Minibinder variants against a YpoC-like domain-containing protein

The target is a YpoC-like domain-containing protein from Bacillaceae.

Target sequence: MQVSERLQHEFFYLDSLTPADFFPEENRFYLGIDESMPWKNEKEAVIQIVHEWQPYLKELTGLFKERKNKETKPLMVKGISLFIRLLFWSNNEPTDLKNLQEKLVLFEAKPVNIVERLQFLMQRPTLYHSFIQLSELMIEQEKIFYKYMVMKKRVNRT

Starting binder sequence: SEAVDAGLPPEARKRAKENRFEWLELRNALKAWMPHSGPSTAGLADELQRQLDAIEALLANAGSDKDEIERMLDAAEDVLEAFIDQIDAGRQ

Modelled complex:
Amino acid sequence: MQVSERLQHEFFYLDSLTPADFFPEENRFYLGIDESMPWKNEKEAVIQIVHEWQPYLKELTGLFKERKNKETKPLMVKGISLFIRLLFWSNNEPTDLKNLQEKLVLFEAKPVNIVERLQFLMQRPTLYHSFIQLSELMIEQEKIFYKYMVMKKRVNRT
Amino acid sequence: SEAVDAGLPPEARKRAKENRFEWLELRNALKAWMPHSGPSTAGLADELQRQLDAIEALLANAGSDKDEIERMLDAAEDVLEAFIDQIDAGRQ
């Protein structure tokens, strides 16, 4: 599968996998193959992504408990892709890895120090500490999303 | 959702789908914020859970009054907002 320029990032080339495997919706959209834009339905998107993360969280917990750190890399790469998608889709934008840092700076609904924290995860994805940080980031972003959802609706009611 | 609402007219099916989705959002928001609740916010958490349970019971019946469900969803959102606001105020 051809990989869109917007999704070119060395971190998501893993064995036979490419960014198209981690961001298939964006890749089809950027290539003009599909007009579906699931990031425009951010409330459903957040629920779906958090649900998709759960089996990876469970399997990673087991692998780290058994000290199988090398075996965690494919699951950690997938988990990081889910967090990036959660962050972008909760801000109503498709994932843009080419302009990742610029987009992260501009987002309102984001964890503190997200640029530095995400860089660390991508540099050291198989550390147990990175797994804990990824797990915390997933929780943090979900909480942030629901706080902003409530704040936006309150403004519309007054 | 498919089975419960399948016999409704198209417009009513759309309302029912939207109401189920809003209920799910409120429940997921409560779940996300519950670990930060303490004694001062426990009453709001309990009230929100009671309201979500009542709404869920109505959603299980395609014949339920959609205006009533929507009023109950609005009330539950107000409790959720107060819950989050109170937790945030206590973290300062």

Every complex described here is a computed model, and every binding outcome is a prediction drawn from such models rather than a measurement.

The first candidate, E81→Q, shows reduced predicted binding compared with the starting design, which serves as the parent. E81, on binder helix 4, lies against target V150 and R154 and forms a salt bridge with the arginine. Glutamine has nearly the same shape but no charge, so the loss of that ion pair is the likely cost, although the variant does not dock reliably enough to show its contacts. The parent keeps E81.

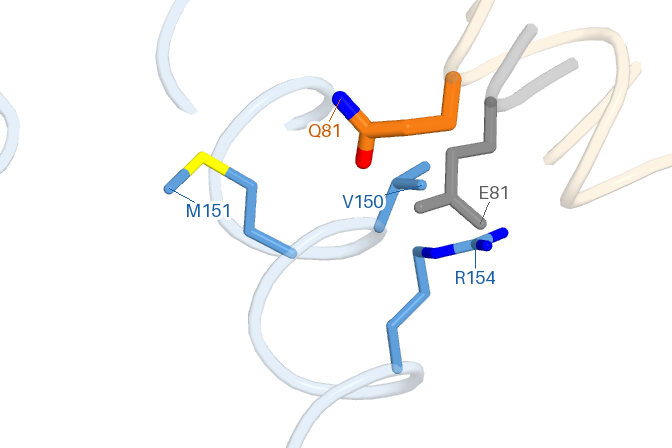
E81→Q beside target V150, M151 and R154, with the old side chain in gray, the new one in orange and target residues in blue. These views use one predicted model apiece and draw its polar contacts as dashes; the description keeps to bonds found in a majority of the models.

W33→K probably impairs binding severely, according to the model. In the parent, W33 on binder helix 2 rests against target K143 and K147 and hydrogen bonds to the backbone of K143. The position of the replacement is uncertain. A lysine gives up the broad ring that covers the aliphatic stems of the target lysines and brings a like charge toward them, and either effect could contribute. The mutation is dropped.

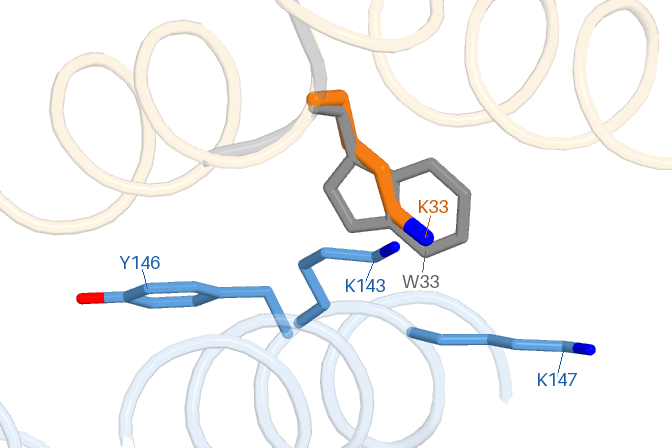
W33→K superimposed on the parent's pose, with target K143, Y146 and K147.

Versus the parent, the E22→Y variant is predicted to be the weaker binder. E22, on binder helix 2, only grazes target K153, and the tyrosine variant yields no trustworthy arrangement with the target. So slight a contact does little to explain the result, though a negative charge may be useful near this lysine-rich surface. E22 stays.

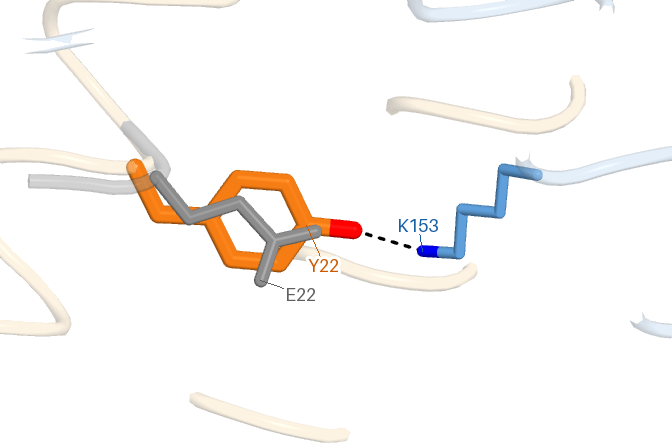
E22→Y near target K153.

The I84→F mutation boosts predicted affinity for the target. On binder helix 4, I84 packs against target K147 alone, whereas F84 keeps that contact and extends to V150 and M151. The larger, flat side chain seems to cover a nonpolar patch that isoleucine leaves partly open. Elsewhere, binder E81 loses its salt bridge to target R154, and binder R91 no longer sits close to the like charge of target K143, so the outcome may reflect these shifts too. This candidate becomes the parent.

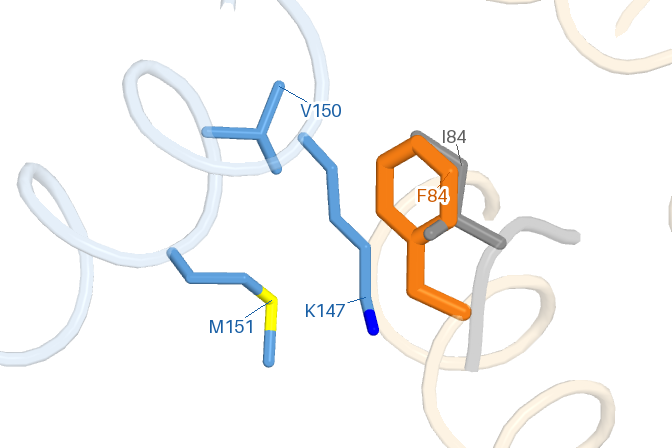
I84→F with target K147, V150 and M151.

Built on the new parent, the A32→R variant shows greatly reduced binding in the prediction. A32, on binder helix 2, makes only glancing contact with target K143. The model cannot place the variant with confidence, but a long, positive side chain here would plausibly crowd the target helix and repel that lysine. The alanine is retained.

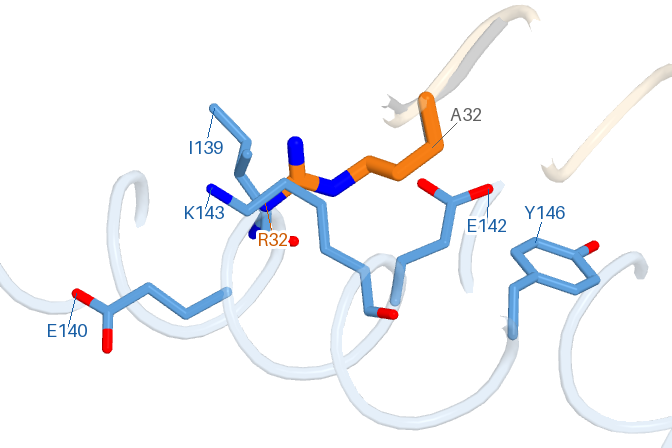
A32→R overlaid on the parent's pose, with target I139, E140, E142, K143 and Y146.

F84→L is expected to impair binding heavily. It removes the binder ring that spans target K147, V150 and M151, and no dependable contacts emerge for the leucine. Both leucine and the original isoleucine are hydrophobic and both rank below phenylalanine, which suggests that this patch calls for the reach or flat face of the ring as well as a nonpolar surface. F84 remains.

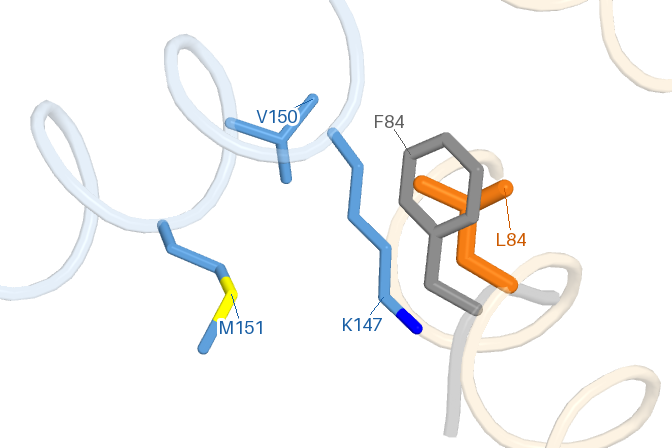
F84→L with target K147, V150 and M151.

Against the parent, the H36→R variant is computed to be by far the weaker binder. H36, on binder helix 2, leans on target K143 and hydrogen bonds with it. A neutral histidine can accept a hydrogen bond from lysine, while the charged group of arginine only donates them and would repel it. This explanation is an inference, since the variant's binding geometry is unresolved. The parent is unchanged.

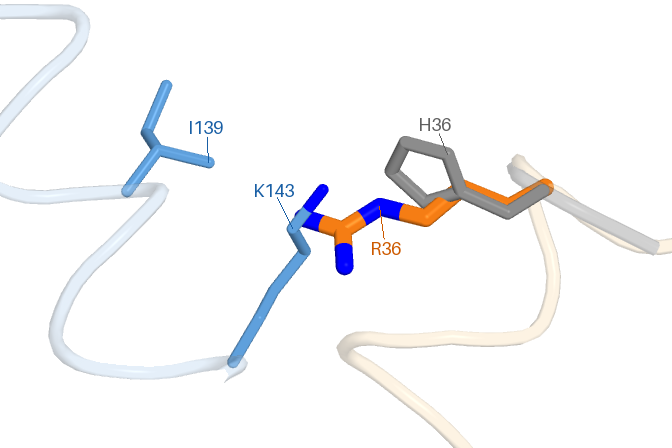
H36→R laid onto the parent's pose, with target I139 and K143.

The E81→D mutation sharply compromises predicted affinity. In the current parent, binder E81 lies along target R154 and pairs with the charge of target R157. Aspartate keeps the negative charge but is one methylene shorter, and the variant finds no well-defined fit. Taken with the glutamine result on the earlier parent, this suggests that position 81 needs both the charge and the length of glutamate, which is kept.

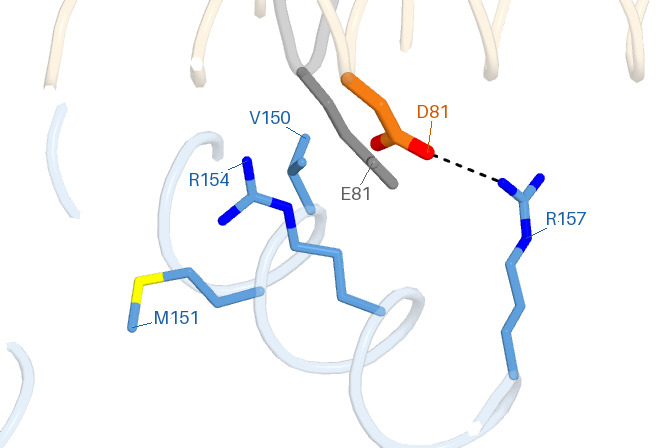
E81→D with target V150, M151, R154 and R157.

The F84→D variant shows much weaker modelled binding. A carboxylate might seem a reasonable partner for target K147, but the binder's phenylalanine meets that residue through packing and also covers target V150 and M151. The new contacts cannot be read with any certainty. Aspartate presumably forfeits the packing and puts a strongly hydrated group beside nonpolar side chains. The candidate is set aside.

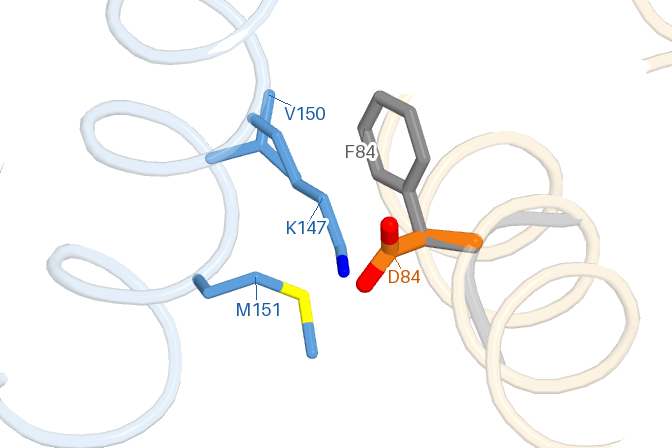
F84→D superimposed on the parent's pose, with target K147, V150 and M151.

F83→W probably impairs binding, going by the prediction. F83 neighbors F84 on binder helix 4 but has no consistent contact with the target, and the tryptophan variant has no reliable docked position. The contacts therefore do not explain the loss. One possibility is that the bulkier ring disturbs the packing of the binder's own helices. F83 is kept.

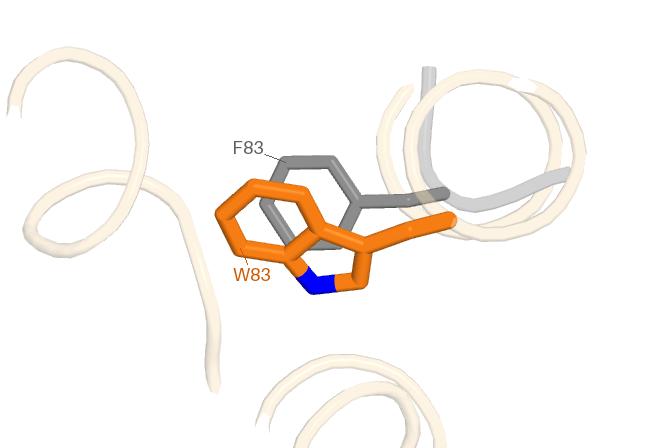
F83→W on the binder, with no target residue close enough to be drawn.

Compared with the parent, the E77→L variant is predicted to bind far more weakly. E77, on binder helix 4, forms a salt bridge with target K153 in the starting design, but in this parent it only brushes target V150, K153 and R157. Leucine could in principle suit the valine, yet no convincing complex results. The glutamate may matter through longer-range attraction to the lysine and arginine. The mutation is not carried forward.

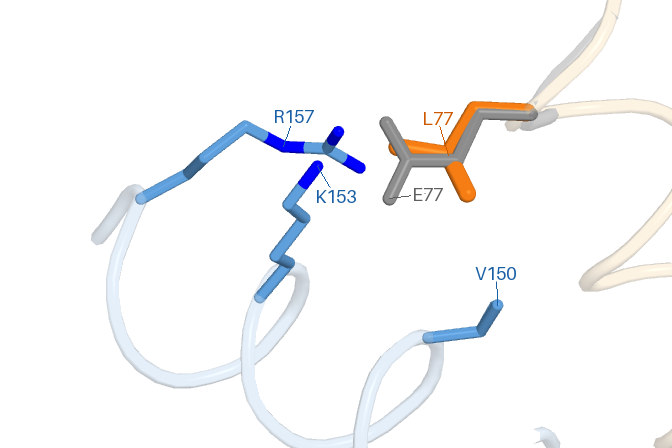
E77→L overlaid on the parent's pose, with target V150, K153 and R157.

The E77→W mutation also strongly compromises computed affinity. Tryptophan offers a large ring that could lie against target K153 or R157, where the binder's glutamate makes only light contact, but its placement is again uncertain. With an aliphatic and an aromatic replacement both faring badly, loss of the negative charge is the simplest shared explanation. E77 stays.

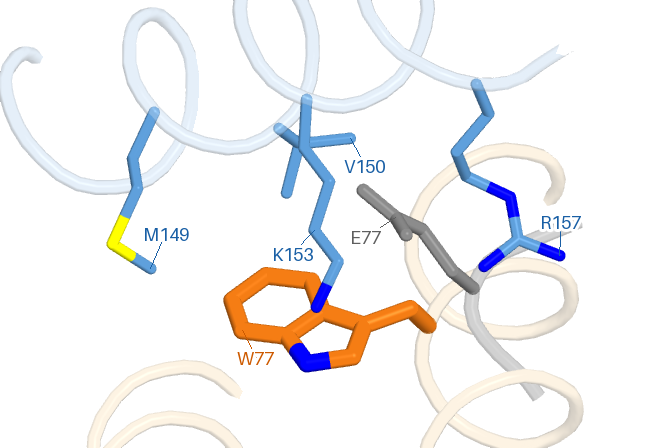
E77→W with target M149, V150, K153 and R157.

The E25→F variant shows greatly improved predicted binding. E25, on binder helix 2, touches target K43 and Y146 and forms a salt bridge with K43. F25 gives up the ion pair, still packs against both residues, and reaches target F145, M149 and V150 as well. Burying a ring in this largely hydrophobic cluster appears to be worth much more than the salt bridge.

Other contacts appear alongside it: binder A32 and F84 both come to rest on target Y146, and binder E81 regains its salt bridge with target R154. This suggests a better seating of both binder helices. The candidate, carrying E25→F + I84→F, becomes the parent.

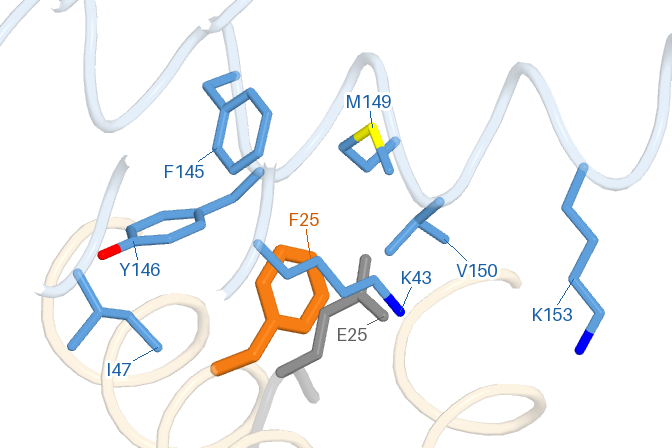
E25→F with target K43, I47, F145, Y146, M149, V150 and K153.

F21→R probably makes little difference to modelled binding. F21, one turn from F25 on binder helix 2, sits against target E44 and I47. R21 loses I47 but stays in contact with E44 and forms a salt bridge to it, so the new ion pair may roughly offset the lost hydrophobic contact. Unlike the arginines tried at binder positions 32 and 36, this one has an acidic partner in the model. With no clear gain, the parent stands.

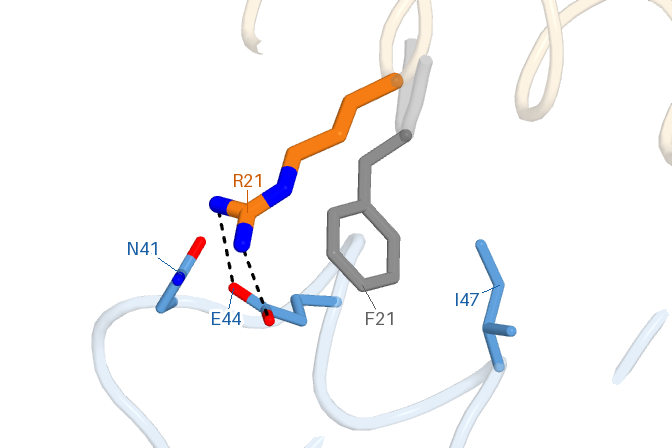
F21→R with target N41, E44 and I47.

Versus the parent, the F21→V variant is predicted to be the stronger binder. The valine packs against target K43 and E44, where phenylalanine meets E44 and I47, and binder H36 stops packing on target K143 while keeping its hydrogen bond. These contacts do not clearly account for the gain. A compact side chain may let the helix settle more comfortably than either phenylalanine or arginine does. The mutation is kept.

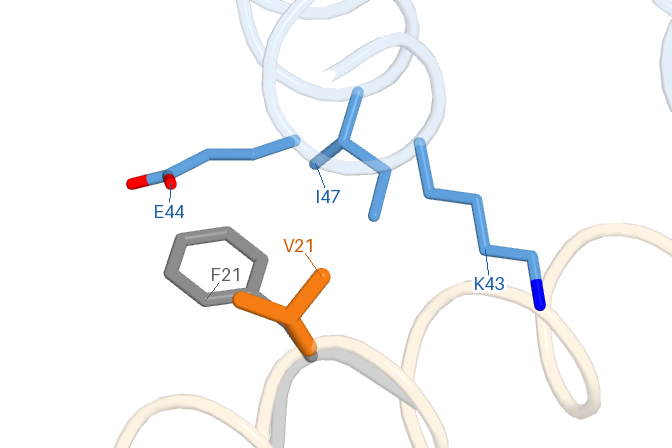
F21→V with target K43, E44 and I47.

The best design overall is F21→V + E25→F + I84→F. Its predicted binding is far better than that of the starting design, and its interface is modelled with confidence.

Final binder sequence: SEAVDAGLPPEARKRAKENRVEWLFLRNALKAWMPHSGPSTAGLADELQRQLDAIEALLANAGSDKDEIERMLDAAEDVLEAFFDQIDAGRQ

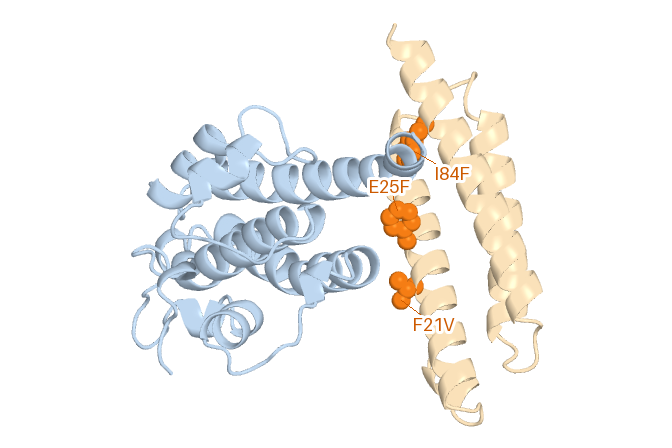
The whole final complex, with the target in pale blue, the binder in pale orange and the side chains that differ from the start (V21, F25 and F84) as orange spheres.

For this target, the predictions favor an aromatic center presented by binder helices 2 and 4. Phenylalanine at binder position 25 fits against target K43, F145, Y146, M149 and V150, and phenylalanine at 84 covers target Y146, K147, V150 and M151. Binder W33 lies across target K143 and K147 and, like binder H36, hydrogen bonds to K143. Smaller binder residues fill in around the rings: N28, A29 and A32 on target Y146, L24 on target I47, and L80 on target V150. At binder position 21, compact valine is preferred to phenylalanine or arginine.

Around that center, the predictions favor charges that complement a mostly basic rim. In the final model, binder E22 pairs with target K43, binder E77 with target K153, binder E81 and D85 with target R154, and binder D88 with target K147, while binder K17 meets the acidic target E44. The changes to avoid in the binder, by these predictions, are positive side chains at 32, 33 or 36 near target K143, an aliphatic or acidic residue at 84, tryptophan at 83, a shorter or neutral residue at 81, and uncharged, bulky replacements for the glutamates at 22 and 77. Of the glutamates tested, only the one at 25, within reach of the target's hydrophobic cluster, is better exchanged for a ring.